How does an antibody grip a surface where charges of both signs lie beside nonpolar side chains? Covering a charge strips away its water, a cost that a suitable partner must repay, while nonpolar groups need a close fit. That is the problem posed by the helices and loops of this target, a bacterial DUF1993 domain-containing protein.

Target sequence: MRYTTSSIAYAAIDQMFKGLTLSLDKAAAHAKASGVDETVYTSWRLAPDMFTMARQVQIACDIAVRGLTRLSGAEPPSFPDTEKTFAELKERIAMAQAHVKSLDVAKIDADPDADITVPMRDTTMTFKRHQFLAHFILPNVYFHVTAAYLNLRNAGVPLGKGDFLARS

Starting antibody Fv: VH: EVQLLESGGGLVQPGGSLRLSCAASGFTISSNAMYWVRQAPGKGLEWVSSIYGLQGKTYYADSVKGRFTISRDNSKNTLYLQMNSLRAEDTAVYYCARLVKDEYGTYFAYWGQGTLVTVSS VL: DIQMTQSPSSLSASVGDRVTITCRASQSVFDRLNWYQQKPGKAPKLLIYAANNLQSGVPSRFSGSGSGTDFTLTISSLQPEDFATYYCQQIDSAPYTFGQGTKLEIK

Structure prediction before any mutation:
């Protein structure tokens, strides 16, 4: 197997989004079995100033889509935050997966040592293209997928590391 | 340069139909969430409809659901609003707008000039 | 849907005055609130995003504050070009709803 920007990115994102989808499936089953409204889980947060479980999913999707789209040289899409149910969140993940799959792989893999400039809150940041993947895109995807997982686990959904890693 | 240009407004009788167009340039509409927002004379801004995603998922305000249809033609980079069964309360300036969602926030930075729809007998 | 309520609905002020407009959300929107200015016959113009960040090209006399449910737009010293209608908008969850507007008129 050849290690390219796209091969690393797709493998990691596919694993994380599969695990997230499986965790959402378990959460839906848990809510149904417990007679608890889904919005209790999707609006769950670990602290009053932390994002809800639903928002963590939305951000993970946005980072993957926007990051890879920037590496492909295309214009990143904007997805409104509409999701309130587990089914809607799974649809958001599927939309993100479809978008990243549509990207031009050759452009993502071109010139991994070239600079890419990314706008940030008050400034711009410059990365080497491979570092943008390794030091920005993937750490942020992992962070928010983990945060969504932890929200569900904290709310009582019977999840484990195998669910997070998509091994169940 | 990002630009949005609405057209298709005019005078129409109650129960009639109009189709609004929004020609986009400087960006690709299929990669963006696109919105119709209206403003009745002397009133505030009201969201009407939106379309986004690769498959073009659509959303509507309750006040227009079943009567209005948002669509886009990606080959022409143009957004549409088909308005059927028009009522006097649909009288408004209709804006198309592009949602921007970046590392700084989410906002409507790009609006067209608006097109007036008047529904009266 | 998240309801956005602005106060006051209108106000009169003189050039040089300090003006404060408030916006209340029906549930927490954190910092995900925008302010727009609209002059007659024109499309809305973004002033403030994420509660307190000034859009490029907007004069520094405009400022935003607040979080959660209560937000404020402040104009520190009114200029003649500031007489307009101001709208808040939440962008926490779709549909992204607007306040009803605050009309700022010359006294």

All structures and effects on binding here are computed, not measured. Residues are numbered sequentially along each chain, and the binder's are marked VH or VL. Each mutant is made from the running best, initially the starting design, and compared with it.

## VH 53 and VL 30

True or false: changing VH glycine 53 to serine and VL phenylalanine 30 to glutamate would boost predicted affinity?

Result: False; predicted affinity goes down. These substitutions stiffen the backbone in CDR-H2 and trade a ring for a charge in CDR-L1. Neither design can be placed reliably on the target, so contacts offer no explanation. The starting design stays.

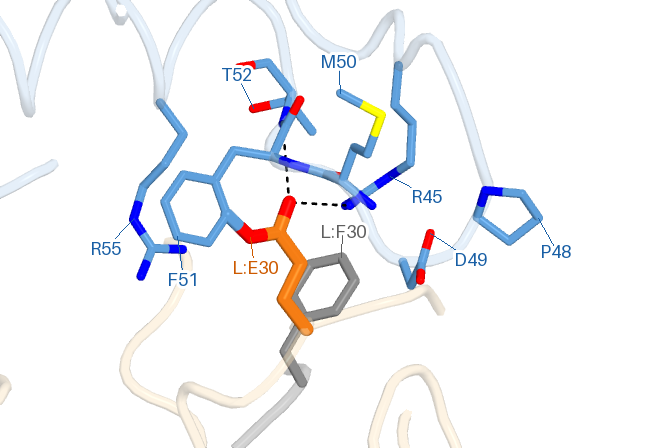
VL phenylalanine 30 to glutamate, with the old side chain gray, the new one orange, and target residues including Arg45 and Arg55 blue. Here and below, any dashes link polar atoms that lie close in one sampled model; the text goes by what most predictions agree on, which may be fewer bonds.

## VH 33 and VL 96

Is the mutant with VH alanine 33 to glycine and VL tyrosine 96 to phenylalanine predicted to be a poorer binder than the running best?

Result: Yes, a poorer one is predicted, and it is dropped. CDR-H1 loses a methyl group and CDR-L3 a hydroxyl, but the binding geometry is too uncertain to say which matters.

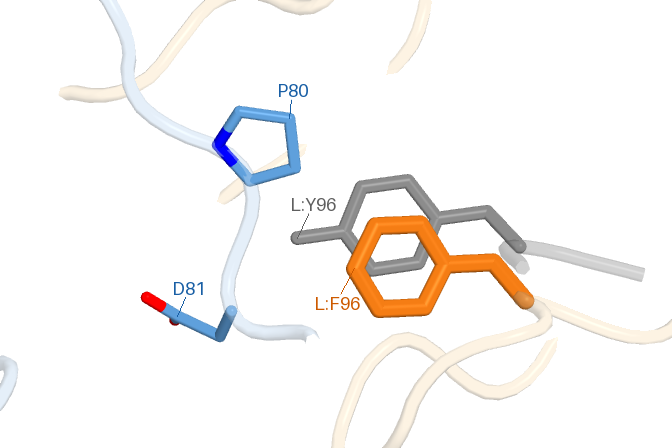
VL tyrosine 96 to phenylalanine, with target Pro80 and Asp81.

## VH 103 and VL 92

Can you tell whether changing VH glutamate 103 to aspartate and VL aspartate 92 to tyrosine improves or worsens predicted binding?

Result: Neither; the prediction looks neutral. A shorter acid in CDR-H3 and an aromatic ring in CDR-L3 leave the antibody's placement unresolved, and neither is kept.

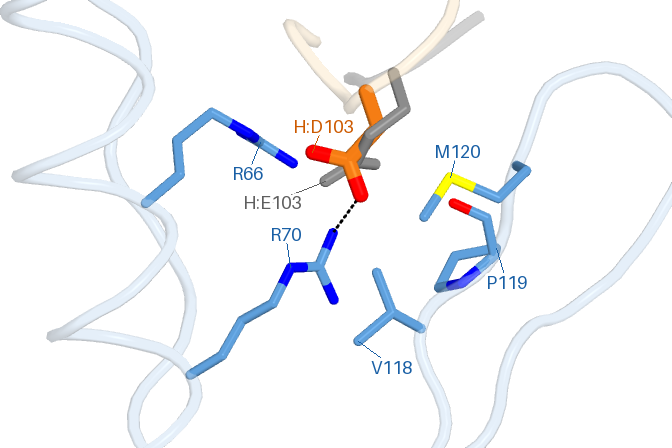
VH glutamate 103 to aspartate, with target Arg66, Arg70 and Met120.

## VH 52 and VH 57

True or false: changing VH tyrosine 52 to leucine and VH lysine 57 to asparagine would raise computed affinity?

Result: False; computed affinity falls. CDR-H2 gives up an aromatic ring and a positive charge, with no trustworthy complex to explain the loss. Both original residues remain.

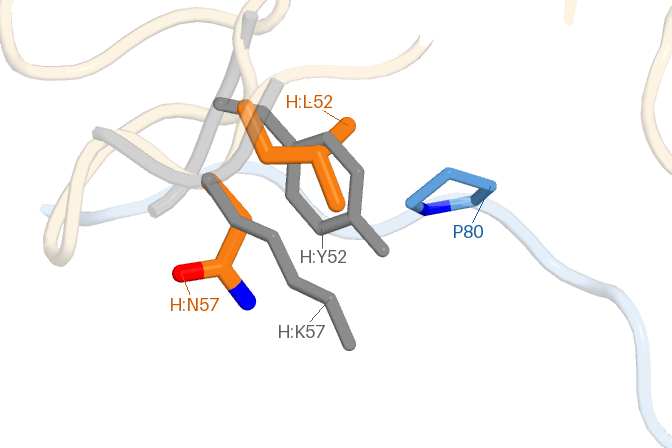
VH tyrosine 52 to leucine and lysine 57 to asparagine, with target Pro80 and the old binder laid onto the new pose.

## VH 35 and VL 96

With VH tyrosine 35 to histidine and VL tyrosine 96 to lysine, should we expect a poorer binder?

Result: Yes, binding is modelled as poorer. Tyrosines in CDR-H1 and CDR-L3 give way to more polar residues, which generally cost more to bury, but no dependable structure shows whether that applies here. The starting design stands.

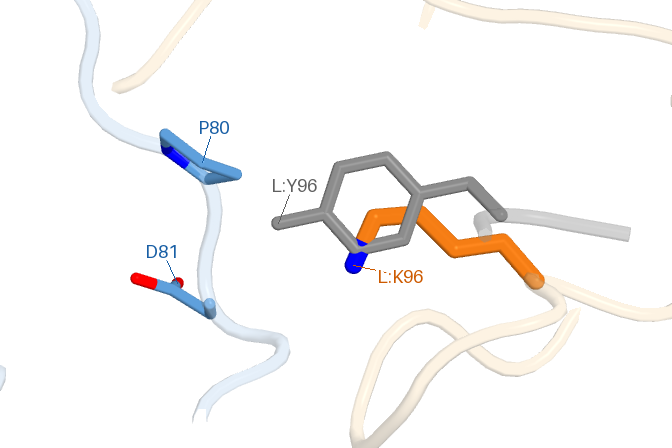
VL tyrosine 96 to lysine, with target Pro80 and Asp81.

## VH 101 and VH 103

Does changing VH lysine 101 to isoleucine and VH glutamate 103 to aspartate improve or worsen modelled binding?

Result: It worsens modelled binding, so the pair is discarded. CDR-H3 swaps a flexible cation for a branched hydrocarbon and shortens an acid. Its contacts are still too uncertain to interpret.

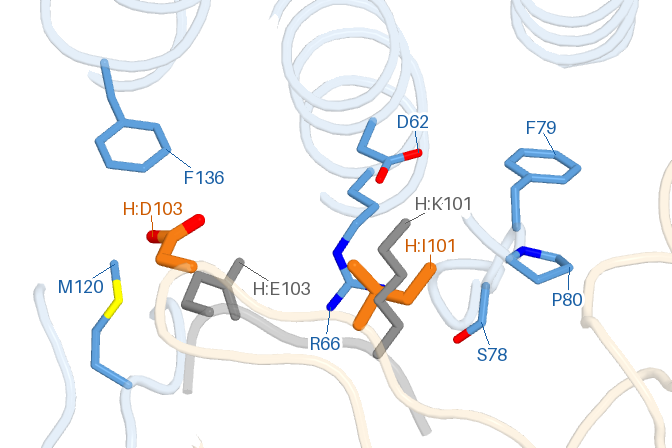
VH lysine 101 to isoleucine and glutamate 103 to aspartate, with target residues including Asp62, Arg66 and Met120.

## VH 32 and VL 96

True or false: changing VH asparagine 32 to histidine and VL tyrosine 96 to leucine would boost predicted affinity?

Result: True, predicted affinity rises greatly, and this mutant becomes the running best. The antibody now has a well-defined position. In CDR-H1, VH His32 rests against target Glu75, while VL Leu96 in CDR-L3 only grazes target Thr82.

Histidine offers a flat ring that can also hydrogen bond, a plausible match for glutamate. Leucine may fit where the rings or lysine tried at VL 96 do not. Because the substitutions arrive together, neither can take sole credit.

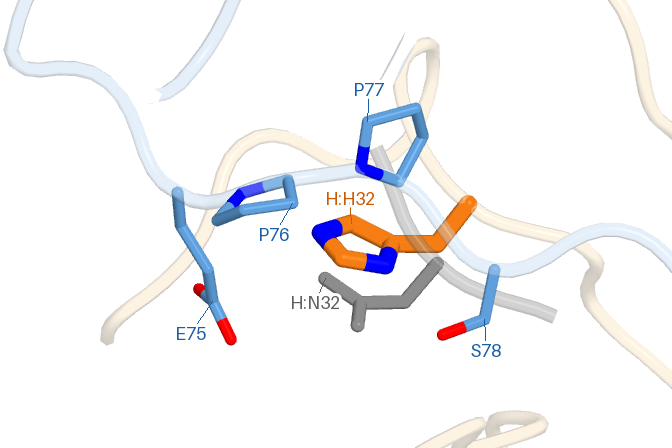
VH asparagine 32 to histidine, with target Glu75, Pro76, Pro77 and Ser78.

## VH 31 and VL 30

Is the mutant with VH serine 31 to asparagine and VL phenylalanine 30 to glutamate predicted to bind more poorly than the running best?

Result: No, it is predicted to bind better, and both substitutions carry forward. In CDR-H1, VH Ser31 merely brushes target Pro77 and Ser78, whereas VH Asn31 hydrogen bonds to that serine, backbone to backbone. VL Phe30 lies against target Arg45, and the glutamate replaces that packing with a salt bridge. VL Asp92 also gains a backbone hydrogen bond to target Lys84.

The same glutamate appears in the first mutant, which fares worse. Its value may depend on the accompanying substitution, or on an antibody already seated against the target.

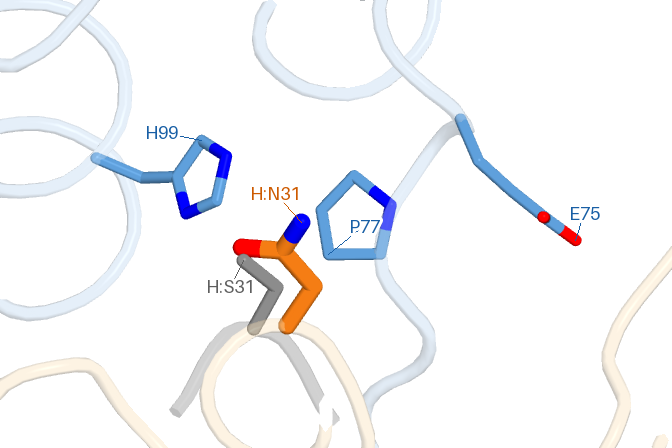
VH serine 31 to asparagine, with target Glu75, Pro77 and His99.

## VH 98 and VH 104

Can you tell whether changing VH arginine 98 to valine and VH tyrosine 104 to arginine helps or harms computed binding?

Result: Neither; computed binding stays about level, and the running best is unchanged. Within CDR-H3, VH 98 loses a faint contact with target Glu75. VH Arg104 packs against target Arg121 as the tyrosine does, adding a hydrogen bond to its backbone and a salt bridge to target Asp122.

VH Leu99 and VH Lys101 gain contacts too, although VH Glu103 loses its packing against target Arg121. Perhaps the new polar bonds only repay the cost of displacing water.

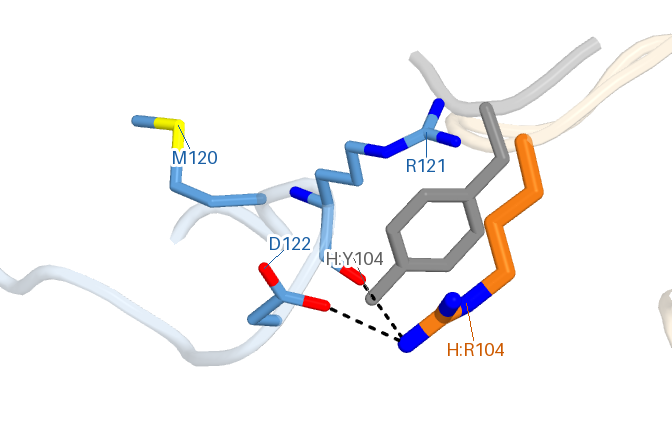
VH tyrosine 104 to arginine, with target Met120, Arg121 and Asp122.

## VH 54 and VL 30

True or false: changing VH leucine 54 to threonine and VL glutamate 30 to glycine would increase expected affinity?

Result: False; expected affinity drops, and neither is kept. In CDR-H2, VH Leu54 skims target Ala98, His99 and Ser102, while threonine settles against that alanine. Glycine at VL 30 forfeits the salt bridge to target Arg45, and VH Asn31 loses its backbone bond to target Ser78. These losses may outweigh new hydrogen bonds from VH Lys101 and VH Tyr104.

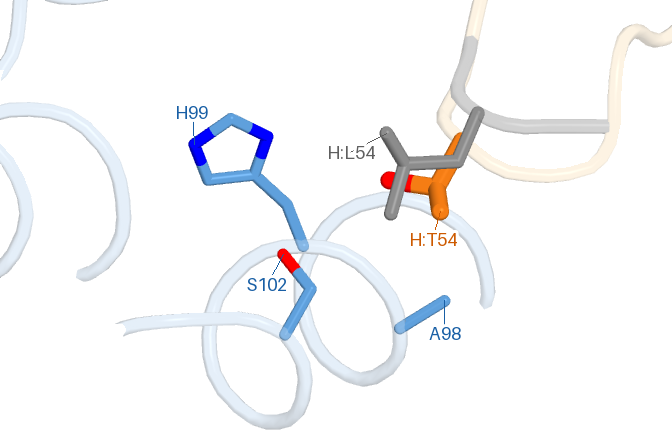
VH leucine 54 to threonine, with target Ala98, His99 and Ser102.

## VH 55 and VL 95

Should VH glutamine 55 to asparagine, together with VL proline 95 to leucine, give a poorer predicted binder?

Result: No, it is a better predicted binder and becomes the running best. In CDR-H2, VH Gln55 has no lasting contact, but the shorter asparagine nestles against target Phe79 and Met95. VH His32 and VH Ala33 gain packing against target Pro77 and Pro80, respectively, and VH Tyr52 gains a hydrogen bond to target Thr82. VH Tyr52 and VH Lys57 stop packing against target Met95.

Neither residue at VL 95 in CDR-L3 steadily touches the target, yet removing proline could reshape that loop. Either substitution might underlie the adjusted fit.

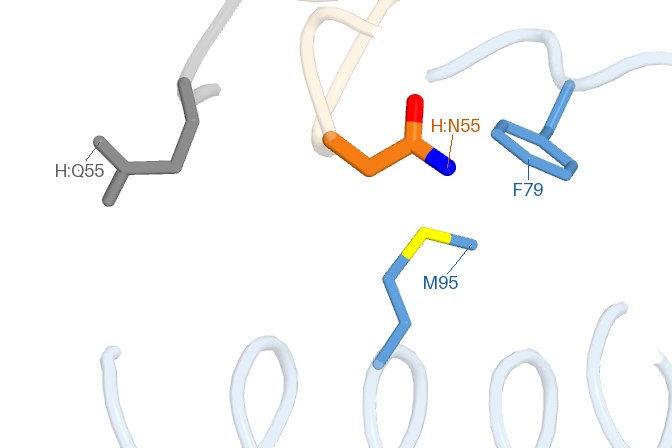
VH glutamine 55 to asparagine, with target Phe79 and Met95 and the old binder laid onto the new pose.

## VH 52 and VL 49

Does changing VH tyrosine 52 to lysine and VL tyrosine 49 to histidine improve or worsen predicted binding?

Result: It worsens predicted binding, so both tyrosines stay. VH Tyr52 lies against target Phe79 and Pro80 and hydrogen bonds to Thr82. Lysine retains only the proline contact, adding a salt bridge to target Glu83. In the framework, VL Tyr49 packs and hydrogen bonds with target Arg121, and histidine does neither. A new charge pair apparently cannot replace what these rings and hydroxyls supply.

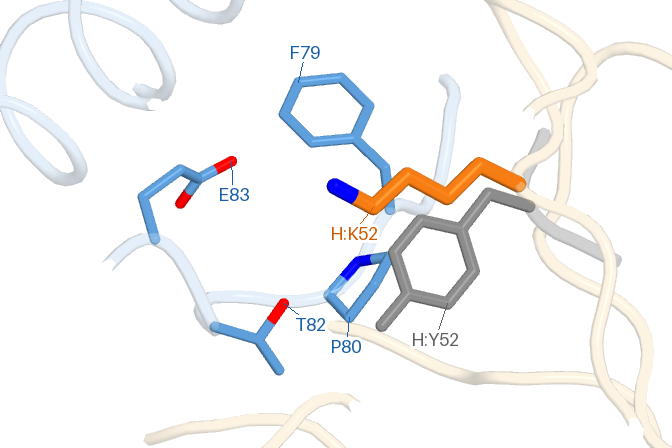
VH tyrosine 52 to lysine, with target Phe79, Pro80, Thr82 and Glu83.

## VH 33 and VH 101

True or false: changing VH alanine 33 to leucine and VH lysine 101 to arginine would boost modelled affinity?

Result: False; modelled affinity falls sharply, and the mutant is dropped. VH Ala33 touches target Pro80 and pairs backbones with Ser78. Leucine adds packing against target Phe79 but loses that backbone bond. The antibody shifts, and VH Asn31 and VH His32 lose contacts along the same target loop.

VH Arg101 preserves lysine's salt bridges to target Asp62 and Asp81, but loses a backbone hydrogen bond with Arg66 and lies near Arg55 as well as Arg92. Crowding, charge repulsion or both could be responsible.

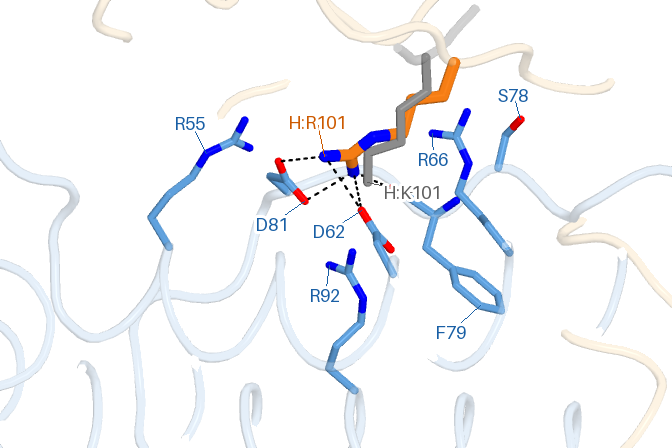
VH lysine 101 to arginine, with target residues including Arg55, Asp62, Asp81 and Arg92.

## VL 31 and VL 94

Is the mutant with VL aspartate 31 to leucine and VL alanine 94 to aspartate expected to be a poorer binder?

Result: Yes, a far poorer one is expected, and it can no longer be positioned reliably. Leucine in CDR-L1 cannot form the salt bridge that VL Asp31 makes with target Arg55. In CDR-L3, aspartate puts a charge where VL Ala94 lightly touches target Thr82. Either could be costly, and neither is kept.

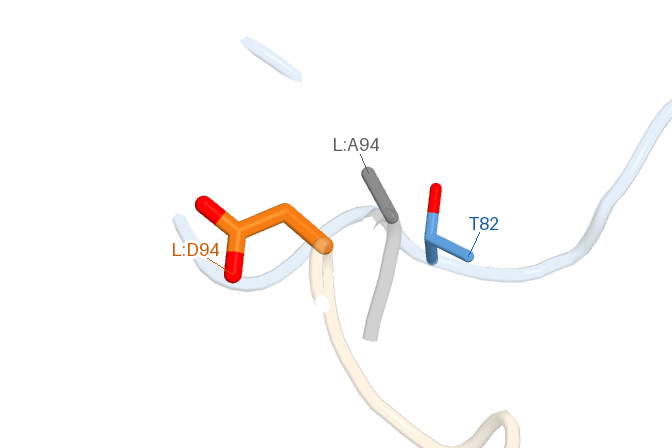
VL alanine 94 to aspartate, with target Thr82 and the mutant laid onto the earlier design's pose.

## What the target asks of a binder

The overall best, predicted to bind far better than the start, combines VH Asn31, His32 and Asn55 with VL Glu30, Leu95 and Leu96.

Its sequence: VH: EVQLLESGGGLVQPGGSLRLSCAASGFTISNHAMYWVRQAPGKGLEWVSSIYGLNGKTYYADSVKGRFTISRDNSKNTLYLQMNSLRAEDTAVYYCARLVKDEYGTYFAYWGQGTLVTVSS VL: DIQMTQSPSSLSASVGDRVTITCRASQSVEDRLNWYQQKPGKAPKLLIYAANNLQSGVPSRFSGSGSGTDFTLTISSLQPEDFATYYCQQIDSALLTFGQGTKLEIK

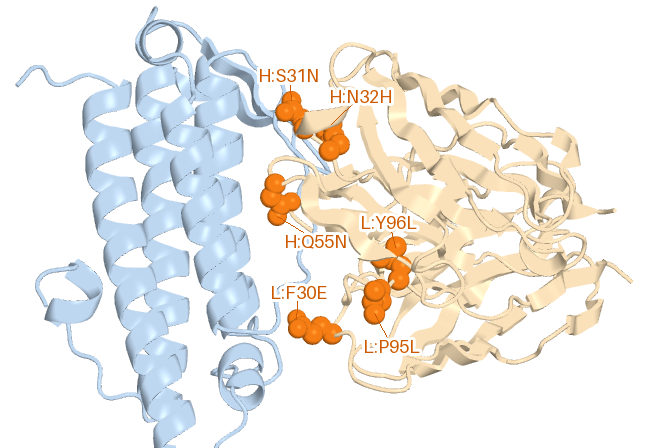
The final complex, with the target pale blue, the binder pale orange and side chains that differ from the start as orange spheres.

The predictions favor a close fit along the target loop from Glu75 to Thr82. VH Asn31 and VH Ala33 pair backbones with target Ser78, and the polar ring of VH His32 hydrogen bonds to target Glu75 and Ser78. Aromatic VH Tyr52, aliphatic VH Leu54 and Leu99, and compact VH Asn55 cover the target's nonpolar Pro77, Phe79, Pro80 and Met95.

Around that core, they favor complementary charges. VH Lys101 meets target Asp62 and Asp81, VH Lys57 meets target Glu91, and VL Asp92 meets target Lys84. VL Glu30, earlier paired with target Arg45, joins VL Asp31 at target Arg55 in the final model. Tyrosines at VL 49 and VH 104 lie against target Arg121.

With the caution that every substitution is tested in a pair, the predictions favor keeping alanine at VH 33 and lysine at VH 101, and avoiding loss of the CDR-L1 acids or the tyrosines at VH 52 and VL 49.